Researcher: The target is peptidyl-Lys metalloendopeptidase (MEP) from Thanatephorus cucumeris.

Target sequence: MIITAAFILSSALLALANRSLSLKVATLSANITDVDNFHVSATVYNTGSETLRLLRDPRSPLSNLATETFGIVNDKGTRAEFSGVKVRYSPQAVVKAGRPESFVELEPGESVTVEHDLAGVYNLTLTGIGAYTIDAANLFRIIEANGTRLLFFLCVCGTKI

Starting minibinder: DDDDVLMELIFEFKDDGEEYELKIILIMDGNGLKAKAYADNDFKYDFDVDTEKLKVKTDDKEVKKKVEKFIKKVKKFIKLLR

A model of the two together, with the target as the first chain:
Amino acid sequence: MIITAAFILSSALLALANRSLSLKVATLSANITDVDNFHVSATVYNTGSETLRLLRDPRSPLSNLATETFGIVNDKGTRAEFSGVKVRYSPQAVVKAGRPESFVELEPGESVTVEHDLAGVYNLTLTGIGAYTIDAANLFRIIEANGTRLLFFLCVCGTKI
Amino acid sequence: DDDDVLMELIFEFKDDGEEYELKIILIMDGNGLKAKAYADNDFKYDFDVDTEKLKVKTDDKEVKKKVEKFIKKVKKFIKLLR
Repeated sequence: MIITAAFILSSALLALANRSLSLKVATLSANITDVDNFHVSATVYNTGSETLRLLRDPRSPLSNLATETFGIVNDKGTRAEFSGVKVRYSPQAVVKAGRPESFVELEPGESVTVEHDLAGVYNLTLTGIGAYTIDAANLFRIIEANGTRLLFFLCVCGTKI
Repeated sequence: DDDDVLMELIFEFKDDGEEYELKIILIMDGNGLKAKAYADNDFKYDFDVDTEKLKVKTDDKEVKKKVEKFIKKVKKFIKLLR
């Protein structure tokens, strides 16, 4: 009796912890020495126990479209001006279309890295060469059988440029 | 009504001192992914993303030439949906 109840409770707790993602943002260099050469990598890890199917949402680091996916601030607190592409996105229509290119599937412990060329996407001329703090959009959409579900994740690193 | 709009891309740019807005709409239909382009000055484009071919629907050669230049800039972004 008691052993059976404990097993059932344990199964419920595992189900609640099945989905988890972690985001890491990094550059190849700690400092930007050329405002026209600015590259950032974003790595999304499946830190949960369930295989996840994610949208490559253009407003997330999973897409390398030149959208306002990053916040870029110099060492004086000045935000770099965004000069890229504005986007509207229909998750429901994308799921309906079912194109494989619109998704990434991560098994537990898997990760995916997306390279972003941010030169020309953010105006670094006024903020200049130096150290920067970079934050990324950390909202990801997981696909379920009958819809799209949002999952919130914290950015686990900032990069000084 | 069976065409689904997946994504709308909006580009703002200057050319010869004038400001323009180019809107690209990505649509899924029965033949695959298509893009339709709209600009403030009333021209429209169709192109097949998978083949990267551009179809510019205008009789004005100067407008066609200028717009095809802008569409080449967005081809890279559209390829990311493949």

Modeller: All structures and binding effects here are computed predictions, with nothing measured in a laboratory.

Researcher: What does L6E/L9R do? Binder L6 packs against target A93 and V94 and shares a backbone hydrogen bond with S90, while binder L9 rests on target V85 and V87.

Modeller: The modelled interaction gets much weaker, and the binder has no reliable placement. Putting charges against these nonpolar surfaces is probably costly.

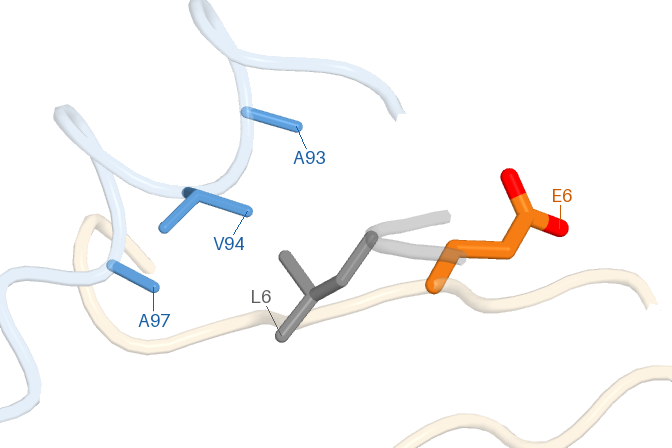
L6E overlaid on the parent's pose near A93, V94 and A97, with the old side chain gray, the new one orange and target residues blue. Throughout, dashed lines are the polar contacts of just the one model drawn; the discussion ignores those that don't recur across predictions.

Researcher: And E12K/R82N? Binder E12 forms a salt bridge with target K86, and binder R82 grazes target R99 and E101.

Modeller: Predicted binding is essentially unchanged. K12 has no steady contact, while N82 hydrogen-bonds to target R99, so loss and gain may cancel. We keep the starting design as the parent.

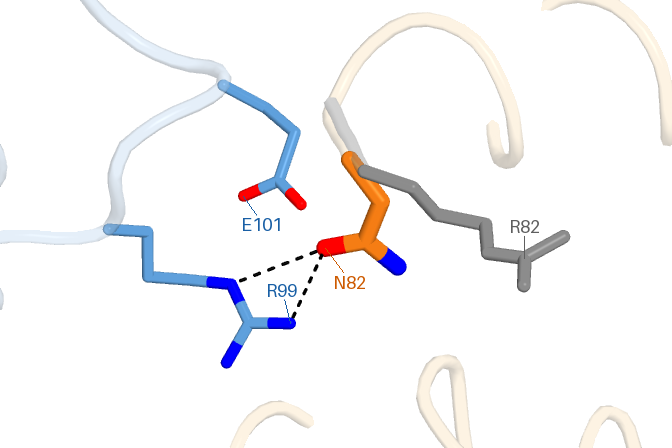
R82N beside target R99 and E101.

Researcher: E8S/L9V shortens L9 and its neighbour E8, which packs against target R88 and hydrogen-bonds to it through the backbone.

Modeller: That is predicted to impair binding. V9 still reaches target V85 and V87, but S8 keeps only the backbone bond, and binder E12 loses its salt bridge. The smaller side chains may cover the target less well.

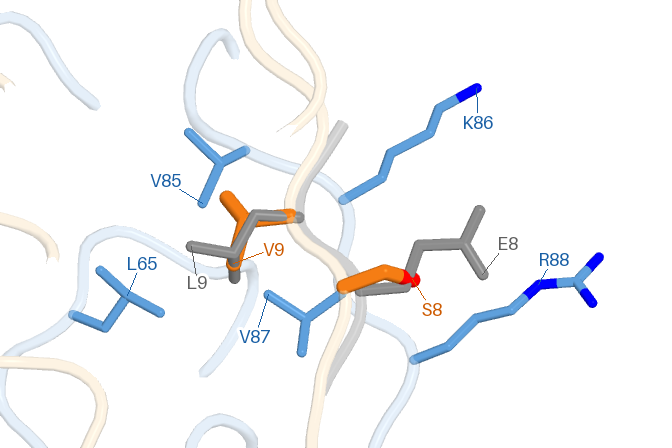
E8S/L9V with target V85, V87 and R88.

Researcher: What about E8D/L80H, changing the acid at target R88 and a helix leucine that touches target L65?

Modeller: The modelled interaction weakens. The binder's position is too uncertain for contacts to explain why.

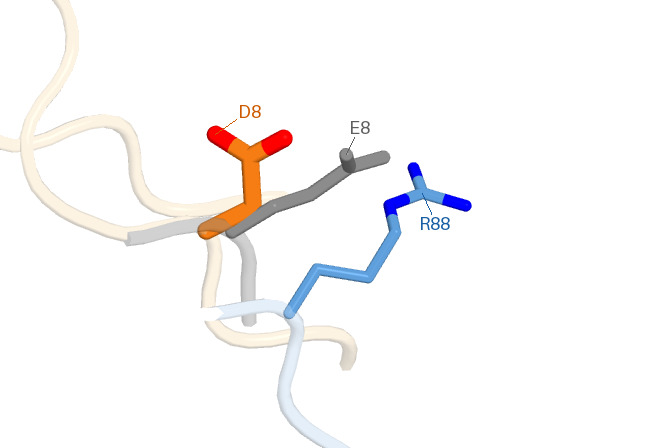
E8D near target R88.

Researcher: E8F/F77I replaces that same acid, plus binder F77, which lies against target L65, A66 and V85.

Modeller: Predicted binding falls sharply, again without a trustworthy pose. Losing the charge beside R88 or the helix's aromatic ring could contribute.

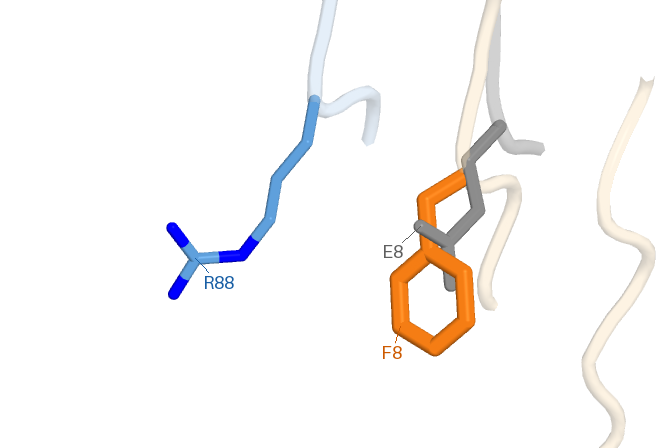
E8F near target R88.

Researcher: How does E8D/L9M fare, at the positions facing target R88 and the V85/V87 patch?

Modeller: It is predicted to impair binding. D8 gains a salt bridge to R88, while M9 trades target V87 for L65 and keeps V85. Evidently a new salt bridge does not guarantee improvement.

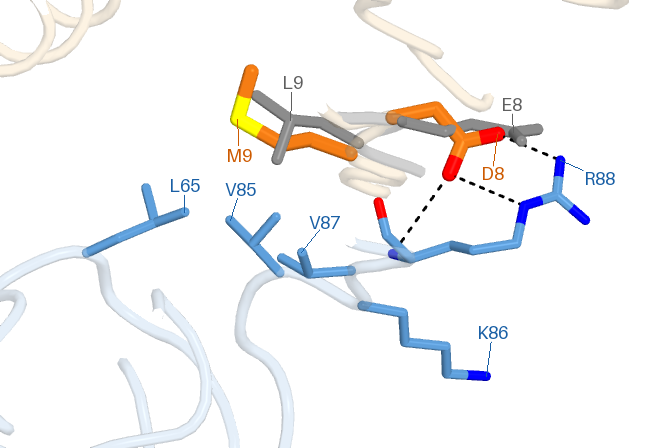
E8D/L9M with target L65, V85, V87 and R88.

Researcher: In M28D/F77H, binder M28 starts out against target A97 and R99, and F77 against L65, A66 and V85.

Modeller: The modelled interaction gets stronger, making this the parent. D28 keeps A97 and forms a salt bridge with R99, H77 retains only L65, and binder R82 now packs against target E101. Pairing an acid with the arginine plausibly helps, though neither mutation is tested alone.

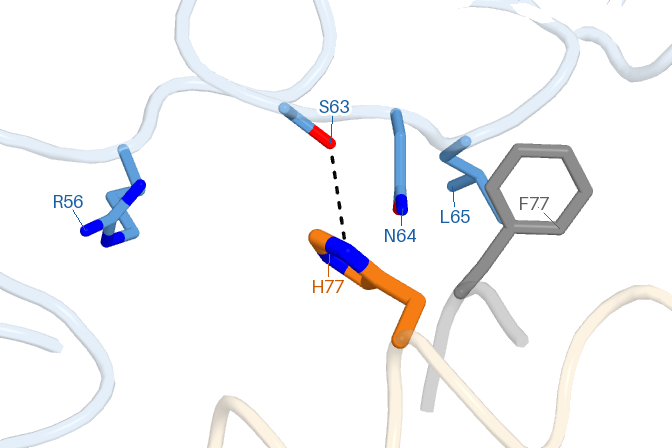
F77H near target S63, N64 and L65, with the old binder overlaid on the new pose.

Researcher: What about K73Q/L80E? Binder K73 has no steady contact, and L80 now only brushes target N64.

Modeller: This is predicted to improve binding, and both mutations carry forward. Q73 packs against target L65 and A66 and hydrogen-bonds to the A66 backbone, while E80 lightly touches N64 and E101. Glutamine's amide may suit this loop's available backbone groups.

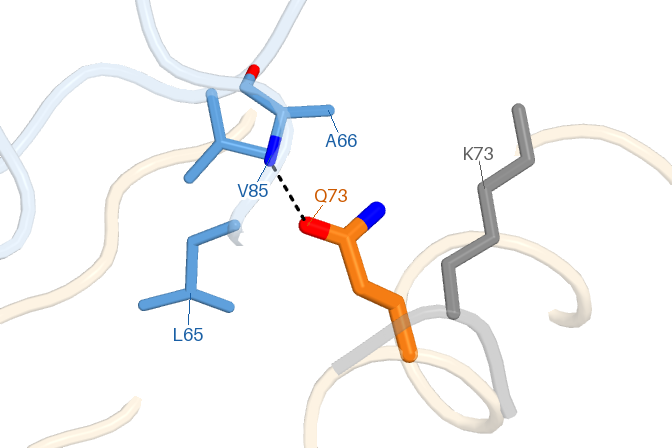
K73Q with target L65, A66 and V85.

Researcher: D4S/L6V alters binder D4, salt-bridged to target K96, and L6, on target A93 and V94.

Modeller: The modelled interaction gets weaker. V6 preserves the leucine's contacts, but S4 merely grazes A93. The missing charge pair is a plausible cause, despite extra packing elsewhere.

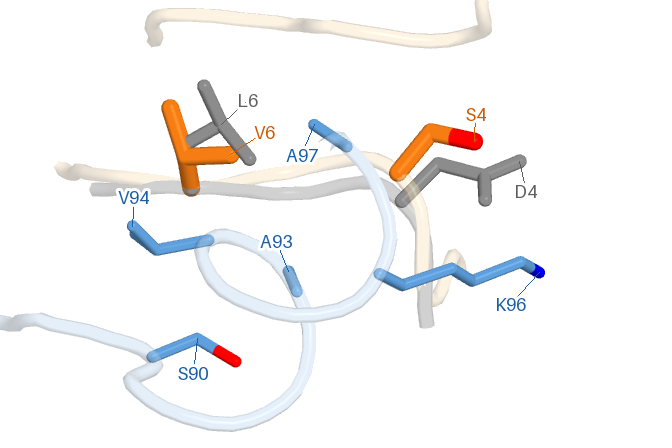
D4S/L6V with target A93, V94 and K96.

Researcher: And E8D/D46E? Binder E8 still lies against target R88, while D46 has no steady contact.

Modeller: Predicted binding declines. D8 keeps the same contacts and E46 makes no lasting ones. Binder Q73 slips off target L65, but the contacts explain little.

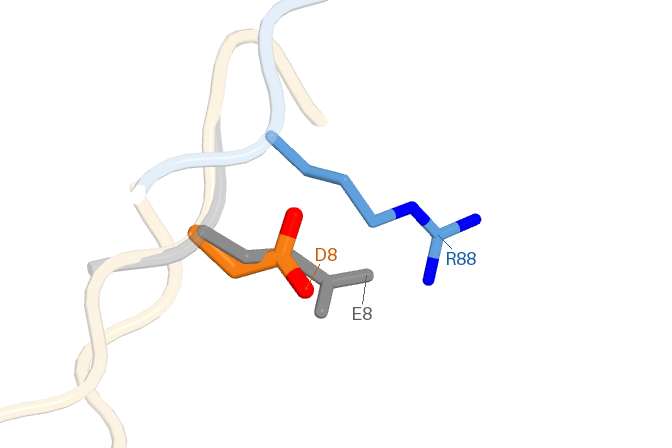
E8D beside target R88.

Researcher: Consider V5M/L81F. Binder V5 skims target S90 and A93, while L81 packs against E101 and hydrogen-bonds through its backbone to R99.

Modeller: The pair is predicted to impair binding. M5 remains peripheral, and F81 keeps the hydrogen bond but loses E101. Binder Q73 also loses its bond to target A66, so the bulkier ring may shift the helix.

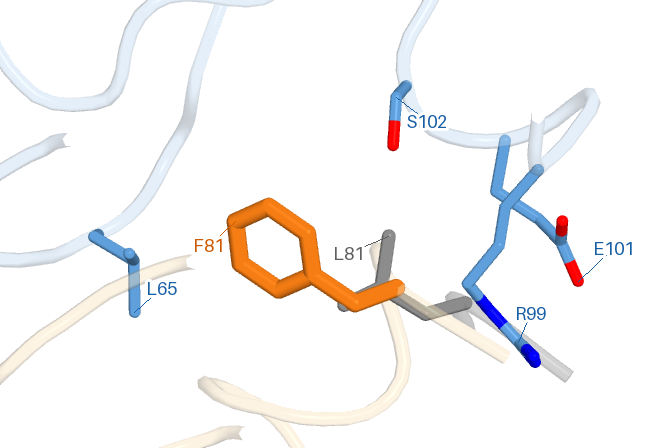
L81F with target L65, R99 and E101.

Researcher: What happens with L6F/F70M? Binder L6 sits on target A93 and V94, and F70 on V85.

Modeller: The modelled interaction weakens. Both replacements keep those partners, and binder I10 loses packing with target K86 while other contacts appear. There is no clear explanation.

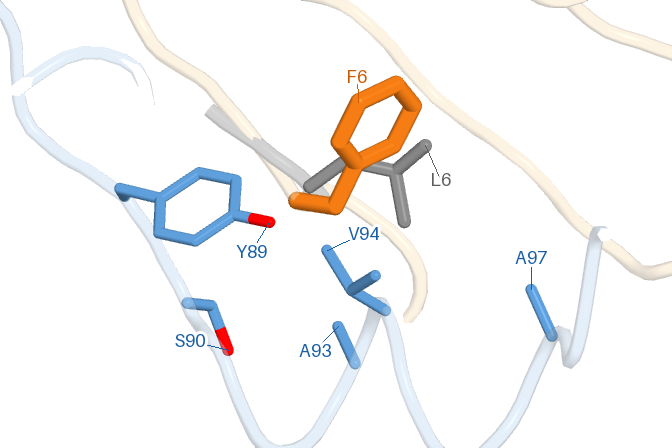
L6F with target S90, A93 and V94.

Researcher: D4I/E8K replaces the acids facing target K96 and R88.

Modeller: A large loss of binding is predicted. I4 packs against target A93, K96 and A97 but cannot form a salt bridge, and K8 keeps only its backbone bond. Binder Q73 loses its bond to target A66 too. Lysine beside R88 probably adds charge repulsion.

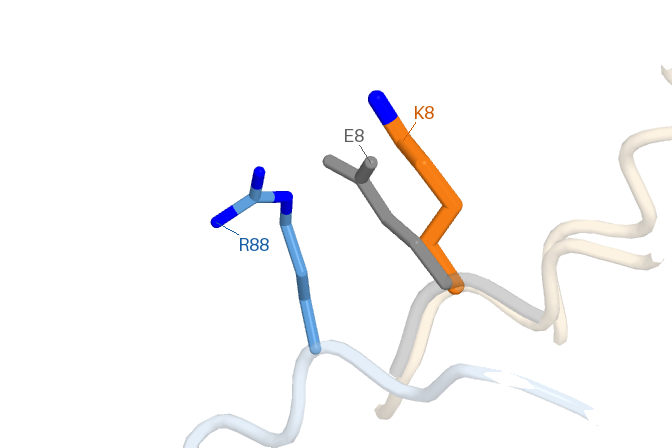
E8K beside target R88.

Researcher: What about Q73L/E80Y? Binder Q73 touches target L65 and bonds to A66, while E80 grazes N64 and E101.

Modeller: The modelled interaction gets weaker. Y80 packs against N64 and L65, but L73 has no steady contact, and several other contacts rearrange. Leucine cannot supply glutamine's side-chain hydrogen bond, which may matter.

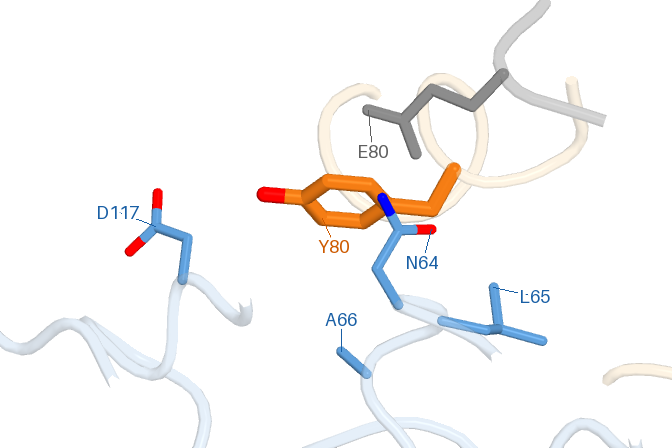
E80Y near target N64, L65 and A66, with the old binder overlaid on the new pose.

Researcher: E8F/E80Q neutralizes the acid on target R88 and the one brushing N64 and E101.

Modeller: It is predicted to impair binding. Both replacements keep their contacts, although binder Q73 leaves target L65. Charge may contribute something that packing alone does not replace.

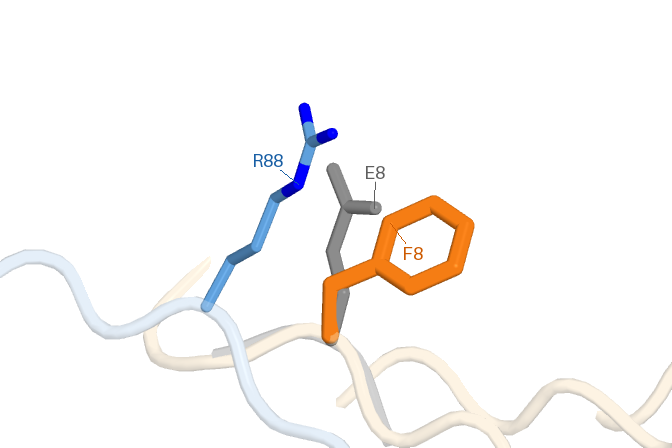
E8F beside target R88.

Researcher: And E8D/G32K? Binder E8 contacts target R88, and G32 only grazes R99.

Modeller: The modelled interaction gets stronger, giving a new parent. D8 and K32 have the same contacts as before. Elsewhere, binder K69 hydrogen-bonds to the target G120 backbone, and binder F11 and Q73 gain target G84 and V85 respectively, while some packing is lost. Since E8D also appears in weaker variants, its partner mutation seems to matter, though the contacts do not show how.

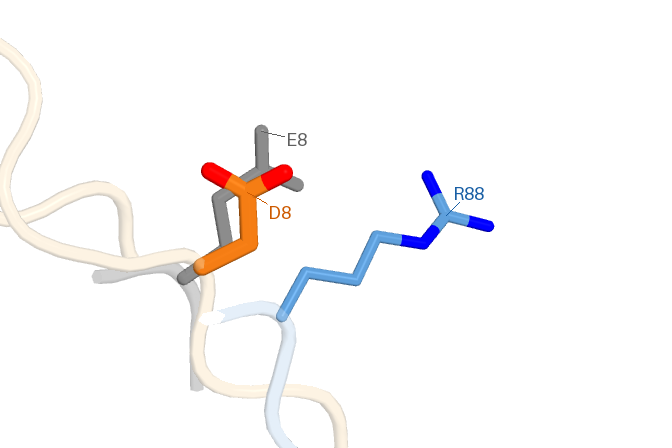
E8D with target R88.

Researcher: How about L9I/F11Y? Binder L9 rests on target V85 and V87, and F11 on G84.

Modeller: Predicted binding improves, and this becomes the parent. I9 contacts L65 and V85, and Y11 covers both G84 and V85, which binder Q73 leaves. Isoleucine's branched shape may suit the strand, but M9 reached the same partners in a weaker variant, so those contacts alone cannot explain the gain.

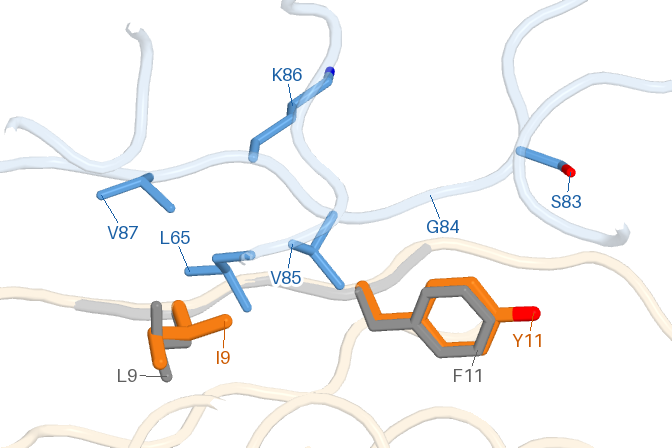
L9I/F11Y with target L65, G84, V85 and V87.

Researcher: What does D8A/I10W do? Binder D8 now packs and forms a salt bridge with target R88, while I10 packs against K86. Both make backbone hydrogen bonds to those partners.

Modeller: The modelled interaction weakens. The backbone bonds survive and W10 spreads across target K86, V87 and R88, but A8 loses the side-chain contacts. The added packing apparently fails to make up for the missing acid.

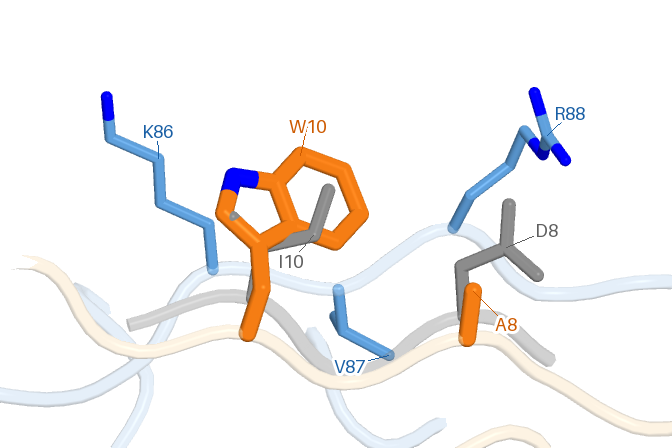
D8A/I10W with target K86, V87 and R88.

Researcher: Which design is best overall?

Modeller: The one carrying E8D/L9I/F11Y/M28D/G32K/K73Q/F77H/L80E. It has a confidently modelled interface and is predicted to bind far better than the start.

Final sequence: DDDDVLMDIIYEFKDDGEEYELKIILIDDGNKLKAKAYADNDFKYDFDVDTEKLKVKTDDKEVKKKVEKFIKQVKKHIKELR

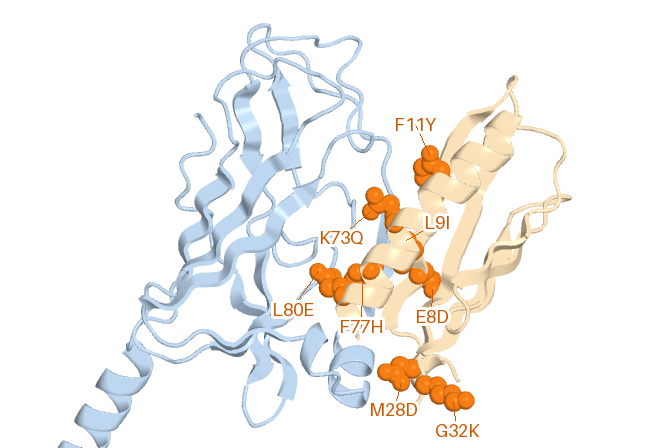
The final complex, with the target pale blue, the binder pale orange and side chains that differ from the start as orange spheres.

Researcher: What does this target want from a binder?

Modeller: The predictions favor a strand paired with the target's own, with binder L6, D8 and I10 making backbone hydrogen bonds to target S90, R88 and K86. Nonpolar surfaces fill in around it: binder L6 on target A93 and V94, M7 on P58, V87 and Y89, and I9, Y11 and F70 around V85.

Acids suit the target's positive residues, with binder D4 at K96, D8 at R88 and D28 at R99. Binder E12 pairs with target K86 but seems more dispensable.

On the helix, the predictions favor polar side chains that can bond to target loops: binder K69 to G120, Q73 to A66, K76 to N64, and E80 to S63 and N64. Binder H77 rests on target L65, and the L81 backbone bonds to R99.

They disfavor charging positions 6 and 9 together, removing the acids at 4 and 8, and swapping the polar pair at 73 and 80 for hydrophobic residues. Extra bulk is no dependable gain. Because every variant pairs mutations, each preference for a single position remains an inference.